# An antibody Fv against a Clostridium phage-related protein

The binder covers a surface of helices and an adjoining loop, where lysines mix with acidic and aromatic side chains, on a putative phage-related transcriptional factor from Clostridium.

Target sequence: MIKIYISDLLGKYKKNQAWLAQETGIRPASISNFYYEKVKRIELDQLEAIYKAFKQLDKNIKFTDIINIVDNEEKAKD

Starting Fv: VH: QVQLVQSGAEVKKPGASVKVSCKASGYLSTDDMINWMRQAPGQGLEWMGWIDVLFSVTKYADKFQGRVTFTLDTSISTAYMELSRLRSDDTAVYYCARDTSYNTPLQYWGQGTLVTVSS VL: DVVMTQSPLSLPVTLGQPASISCRSSQSLLNSPYKNNLHWYLQKPGQSPQLLIYKISNRASGVPDRFSGSGSGTDFTLKISRVEAEDVGVYYCMQSVGSVSTFGQGTKLEIK

Predicted structure:
Amino acid sequence: MIKIYISDLLGKYKKNQAWLAQETGIRPASISNFYYEKVKRIELDQLEAIYKAFKQLDKNIKFTDIINIVDNEEKAKD
Amino acid sequence: QVQLVQSGAEVKKPGASVKVSCKASGYLSTDDMINWMRQAPGQGLEWMGWIDVLFSVTKYADKFQGRVTFTLDTSISTAYMELSRLRSDDTAVYYCARDTSYNTPLQYWGQGTLVTVSS
Amino acid sequence: DVVMTQSPLSLPVTLGQPASISCRSSQSLLNSPYKNNLHWYLQKPGQSPQLLIYKISNRASGVPDRFSGSGSGTDFTLKISRVEAEDVGVYYCMQSVGSVSTFGQGTKLEIK
């Protein structure tokens, strides 16, 4: 399955949803849906913007730190 | 073994621009980053910034912000650094170096490109 | 930006004797999710820099075991247990824990 890690990354870098919305230009409601994993789709330009935002915090960020294929056990951690 | 080959030495006048190329002998992975450094004669290493291969995301050191531009041409595995409004204190050897997906930072370095800025 | 301060800046050493180079960061390097990103490079005369130690204590391929790295937080040390003639050059620490990398000033090691 596919998991979105935006909640984990915000916690890891001590940032909140408002920061991500401001940095990416993505609507706050969309950021909230990503945060709570309430989405069935995500636009490619949103993924790129999120990657760029975290990459400016830490050059070691990989795309798979944001969205990845995982088994069901990892998703249950939410 | 990956090799980075840089363009040749340049002599420039103050106010000009310089564009240094950095060609990888092999394929640039989407996990790679190219960093740029410089070293003035008799001085230490100075980090200038990086560009990532995946989306060409750039980070520039504050000192160079507004004067430096990094670009990539992945079709020929080549990175470029352009520095504008050159001053005599920009005289230095400029290096490219590659971060790999194995998180061993700046493992592969180019041979360096001397840029001399003189009137 | 994190400032990296090396000491000493000049290090004359007698062959076969130990050497120690200090690197201090202006901020703790342990607070990053990709922690331990403190590295050491050697630039031999007339050469490009080469990776010596990565992530505080890991020797790069081909680096002799007389080189060791240690440290935590803000204080880091490179040690050479017995200096050899081939060790001459300038040693740099570099931090890469965030989006900005910074080098120390360099320590020139010479045989006296």

HC and LC denote the binder's heavy and light chains, each numbered sequentially. All structures and binding effects here are computed, not measured, and may be mistaken.

## Contacts around the target's Tyr51 to Asn60

Replacing HC aspartate 52 with tryptophan and HC aspartate 99 with glutamate leaves a much weaker predicted binder. In the starting design, HC Asp52 hydrogen-bonds to target Tyr51 and HC Asp99 forms a salt bridge with target Lys59. The variant cannot be placed reliably, and neither replacement can be blamed alone.

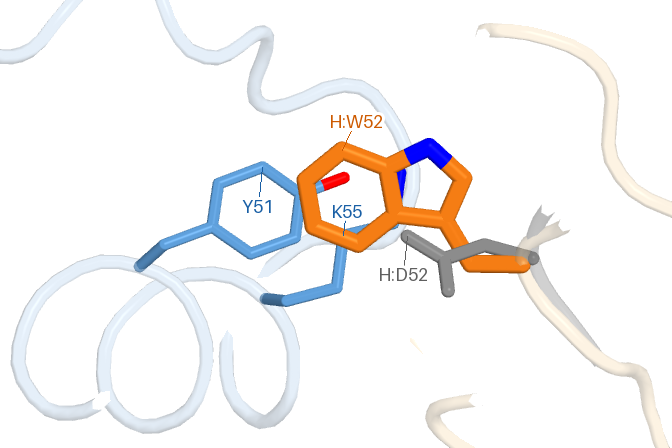
HC aspartate 52 to tryptophan, overlaid on the earlier pose, with the old side chain gray, the new orange, and target Tyr51 and Lys55 blue. Only one of the repeated predictions is pictured each time, with dashes for its possible hydrogen bonds; the text follows the consensus of the predictions, so the two can differ.

For LC tyrosine 34 to histidine with LC glycine 98 to leucine, the computed call is favorable. The tyrosine only rests against target Asp58 and Asn60, whereas histidine hydrogen-bonds to Asp58. Leucine adds packing against that aspartate and keeps the backbone hydrogen bond to target Lys59. Either could help, and both enter the incumbent, the best design so far, on which each new variant builds.

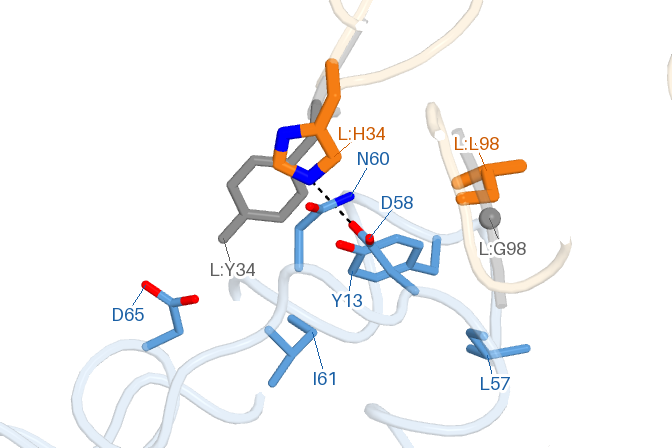
LC tyrosine 34 to histidine and glycine 98 to leucine, near target Tyr13, Asp58 and Asn60.

Predicted affinity following HC methionine 33 to arginine turns out lower. Methionine lies against target Lys55 and Lys59, while arginine hydrogen-bonds to target Gln22 in a different pose, perhaps because the lysines repel it.

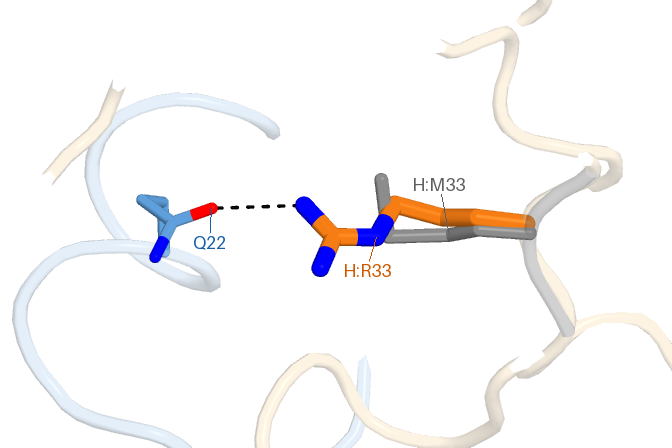
HC methionine 33 to arginine near target Gln22, with the old binder overlaid on the new pose.

LC serine 99 to methionine is expected to make binding far looser than the incumbent's. Serine hydrogen-bonds to the backbone of target Gln56 and sits against Leu57 and Asp58. No dependable pose emerges with methionine, which lacks the hydroxyl and may not fit.

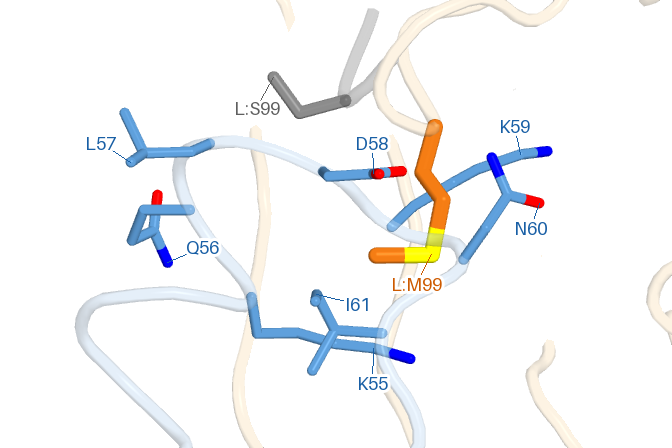
LC serine 99 to methionine, overlaid on the earlier pose beside target Gln56, Leu57 and Asp58.

Modelling says HC serine 101 to tryptophan with LC histidine 34 to asparagine weakens the interface. The backbone hydrogen bond from HC Ser101 to target Lys62 fades to a glancing contact, while LC Asn34 keeps histidine's contacts. New hydrogen bonds from LC Asn37 and Ser99 apparently do not compensate.

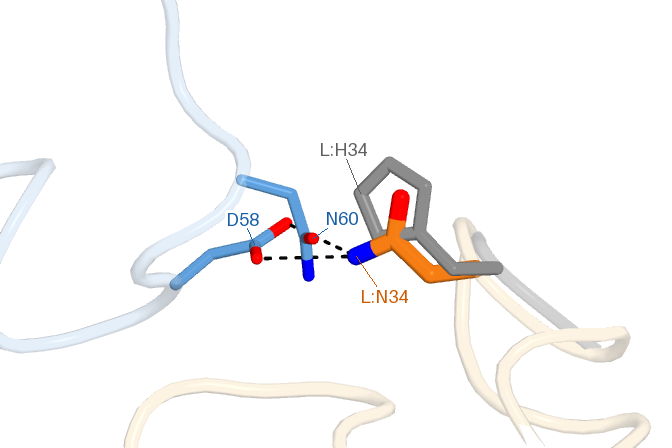
LC histidine 34 to asparagine, beside target Asp58 and Asn60.

## The target's lysines and their neighbors

HC tryptophan 50 to tyrosine with LC valine 97 to tryptophan leaves a much weaker binder in the prediction. HC Trp50 lies against target Lys55 and Lys59, and LC Val97 grazes target Asp58 and Asn60. The variant has no trustworthy pose, so lost packing and added crowding both remain conjecture.

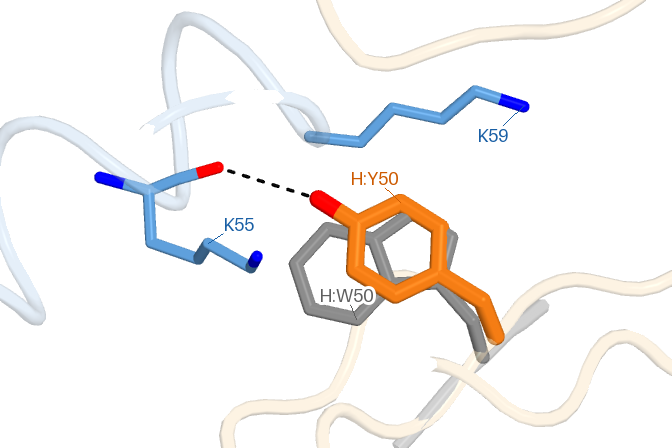
HC tryptophan 50 to tyrosine, beside target Lys55 and Lys59.

The computed call on HC valine 57 to isoleucine with LC serine 101 to glutamine is strongly unfavorable. The valine nestles against target Tyr51, Lys52 and Lys55, and the serine just reaches target Lys59. Both replacements add bulk, but without a reliable pose the contacts cannot explain the loss.

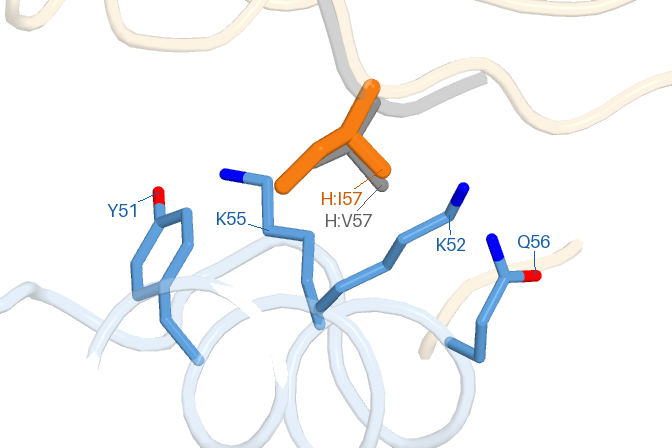
HC valine 57 to isoleucine, beside target Tyr51, Lys52, Lys55 and Gln56.

Predicted affinity following HC threonine 104 to proline and LC serine 101 to aspartate comes out higher. LC Asp101 turns a marginal contact into packing and a salt bridge with target Lys59, although HC Met33 loses touch with target Lys55. Neither residue at HC 104 contacts the target steadily. The charge pair is a plausible cause, but proline may also shape its loop. Both join the incumbent.

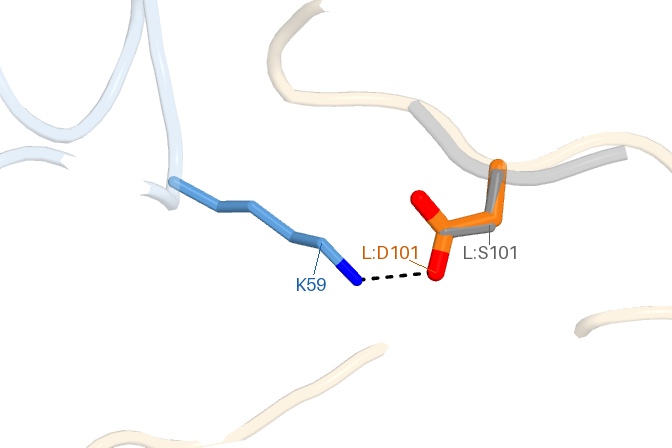
LC serine 101 to aspartate, beside target Lys59.

On this incumbent, HC methionine 33 to arginine is expected to give a far looser binder. Arginine hydrogen-bonds to target Asn60 and the Lys59 backbone, but unlike methionine it brings positive charge close to Lys55 and Lys59. HC Asp99 loses its salt bridge to target Lys59, and a new one between HC Asp52 and target Lys55 seems insufficient compensation.

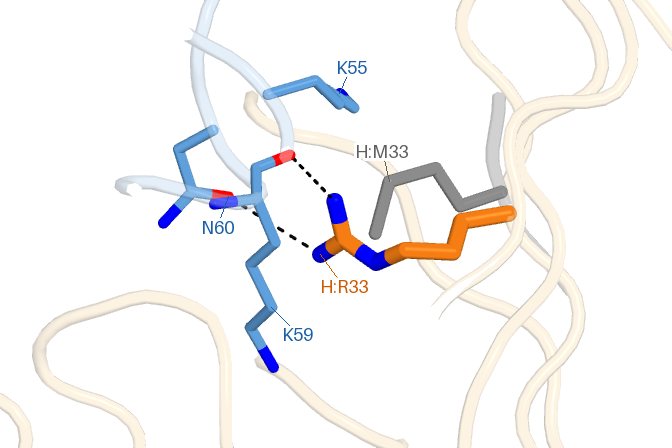
HC methionine 33 to arginine, beside target Lys55, Lys59 and Asn60.

Modelling indicates that HC methionine 33 to glycine with LC asparagine 31 to histidine weakens the interface. Glycine gives up the packing against target Lys59, which may outweigh a new hydrogen bond from HC Asn35 to that lysine. LC position 31, previously without steady contact, only brushes target Lys14.

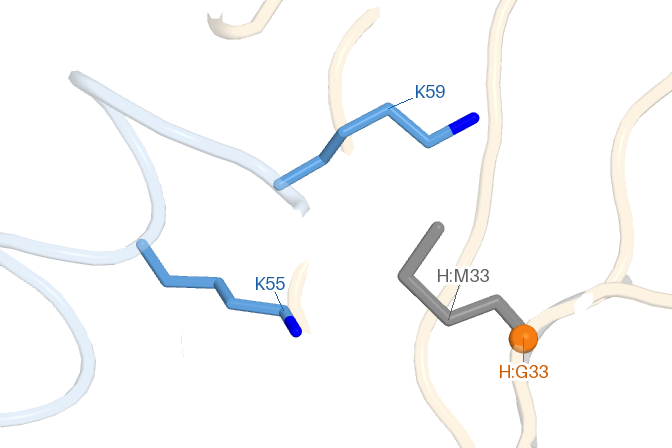
HC methionine 33 to glycine, beside target Lys55 and Lys59.

HC aspartate 52 to serine leaves a weaker predicted binder. The hydrogen bond to target Tyr51 and the packing against Lys55 dwindle to faint contacts, suggesting that serine is too short to stand in for the carboxylate.

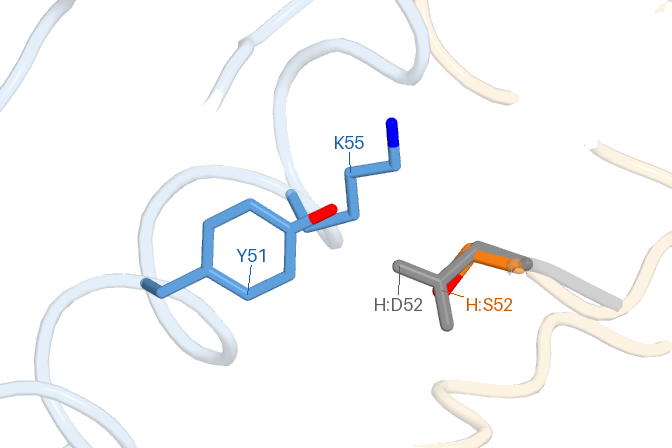
HC aspartate 52 to serine, beside target Tyr51 and Lys55.

## The target's aromatic residues and Lys59 loop

For LC leucine 98 to tryptophan, the computed call is favorable. The backbone hydrogen bond to target Lys59 persists, and the broad indole now reaches target Tyr13, a plausible source of the gain. Elsewhere, HC Asn35 hydrogen-bonds to target Lys59 and HC Met33 and Asp52 add packing, while LC Pro33 leaves target Lys12. This variant becomes the incumbent.

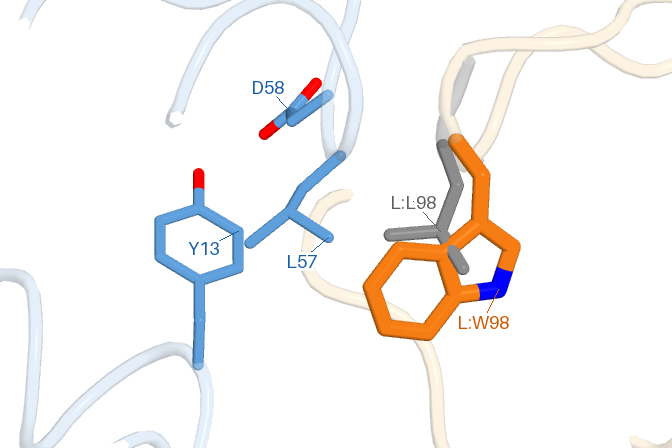
LC leucine 98 to tryptophan, beside target Tyr13, Leu57 and Asp58.

Predicted affinity after HC phenylalanine 55 to methionine and LC tryptophan 98 to lysine is far lower. Methionine keeps contact with target Glu48 and Tyr51 but misses Phe63, and lysine misses target Tyr13. Hydrogen bonds from HC Asn35 and LC Ser96 also disappear. Losing either aromatic contact could contribute.

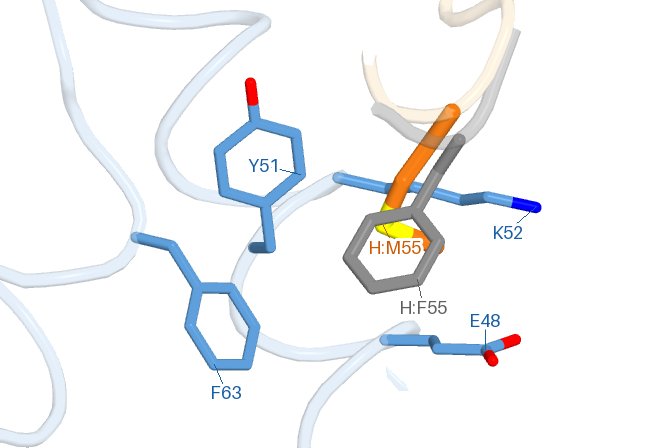
HC phenylalanine 55 to methionine, beside target Glu48, Tyr51, Lys52 and Phe63.

HC methionine 33 to arginine, now alongside LC Trp98, is expected to loosen binding. Arginine again puts like charge beside target Lys55 and Lys59, where methionine offers neutral packing. Despite new polar contacts, Lys59 loses both HC Asp99 and HC Asn35 as partners, consistent with electrostatic disruption.

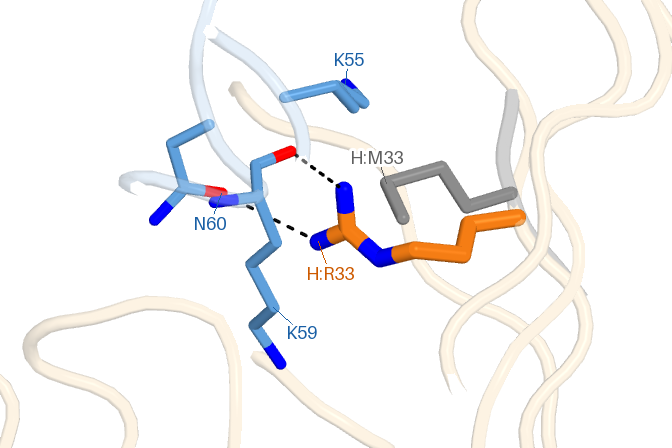
HC methionine 33 to arginine, near target Lys55, Lys59 and Asn60.

According to the modelling, LC serine 99 to alanine with LC aspartate 101 to serine weakens the interface. Alanine trades the hydrogen bond to the target's Gln56 backbone for a main-chain bond with Leu57. LC Ser101 forfeits the salt bridge to target Lys59, a likely cost, though its effect is not isolated.

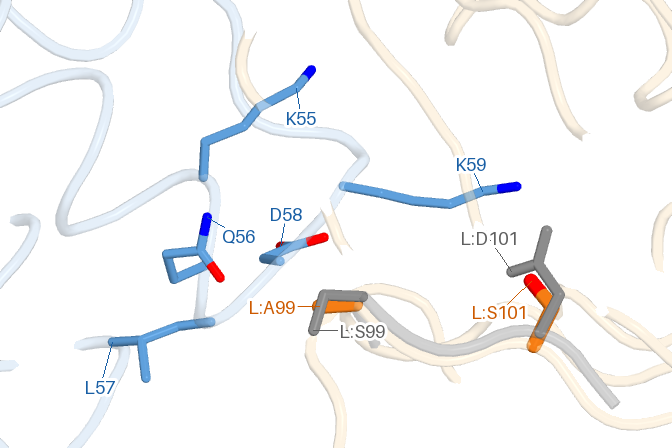
LC serine 99 to alanine and aspartate 101 to serine, beside target Gln56, Leu57 and Lys59.

HC asparagine 35 to aspartate with LC tryptophan 98 to glutamine leaves the binder weaker in the prediction. Aspartate converts the hydrogen bond with target Lys59 into a salt bridge, while glutamine keeps the backbone bond but loses target Tyr13. A further acid around this lysine may be worth less than the aromatic packing.

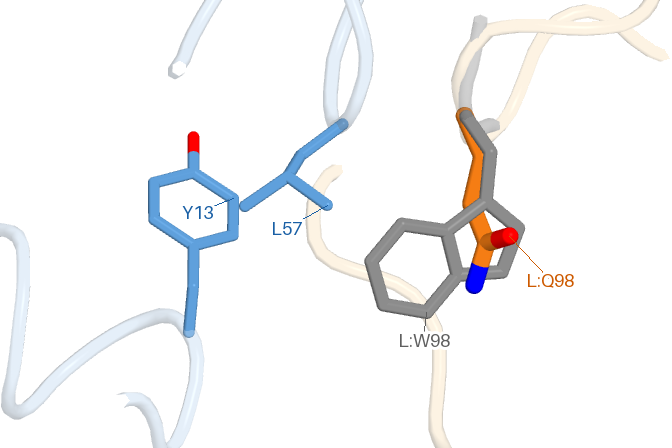
LC tryptophan 98 to glutamine, beside target Tyr13 and Leu57.

The computed call on HC asparagine 35 to histidine with HC phenylalanine 55 to leucine is unfavorable. Histidine touches target Lys59 without asparagine's hydrogen bond, and leucine, like methionine before it, falls short of target Phe63. Either loss may matter.

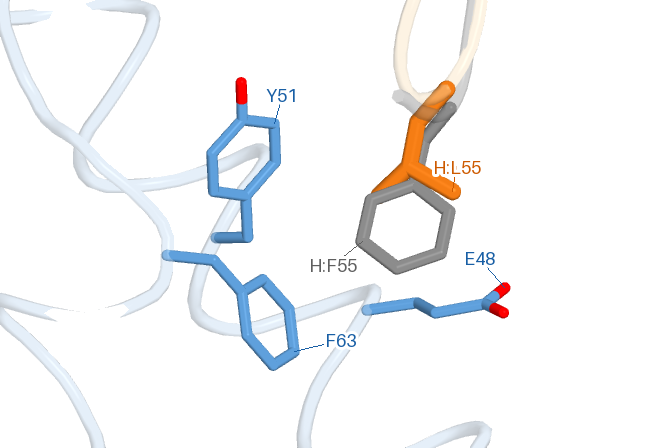
HC phenylalanine 55 to leucine, beside target Glu48, Tyr51 and Phe63.

## The interface as a whole

The best design carries HC Pro104 and LC His34, Trp98 and Asp101. It is predicted to bind far better than the starting Fv, with moderate confidence in the modelled interface.

Final Fv: VH: QVQLVQSGAEVKKPGASVKVSCKASGYLSTDDMINWMRQAPGQGLEWMGWIDVLFSVTKYADKFQGRVTFTLDTSISTAYMELSRLRSDDTAVYYCARDTSYNPPLQYWGQGTLVTVSS VL: DVVMTQSPLSLPVTLGQPASISCRSSQSLLNSPHKNNLHWYLQKPGQSPQLLIYKISNRASGVPDRFSGSGSGTDFTLKISRVEAEDVGVYYCMQSVWSVDTFGQGTKLEIK

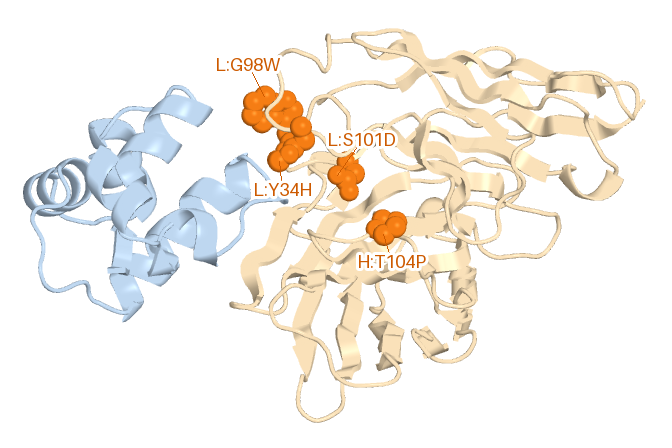
The final complex, with the target pale blue, the binder pale orange and the replaced side chains as orange spheres.

The predictions favor a binder organized around target Lys59, with acids at HC 99 and LC 101, a hydrogen-bonding amide at HC 35, and uncharged packing from HC Met33 and Trp50. They also favor aromatic pairs: LC Trp98 against target Tyr13, supported by a single replacement, and HC Phe55 against target Phe63, supported only by paired ones. Among the polar contacts, they favor HC Asp52 for target Tyr51, LC His34 for target Asp58, and a small hydroxyl-bearing residue at LC 99 for the target's Gln56 backbone.

They argue against arginine at HC 33, even when it adds hydrogen bonds, and against extra bulk at LC 99 or a shorter side chain at HC 52. Paired replacements also suggest caution in shrinking HC Trp50 or enlarging HC Val57 and LC Val97.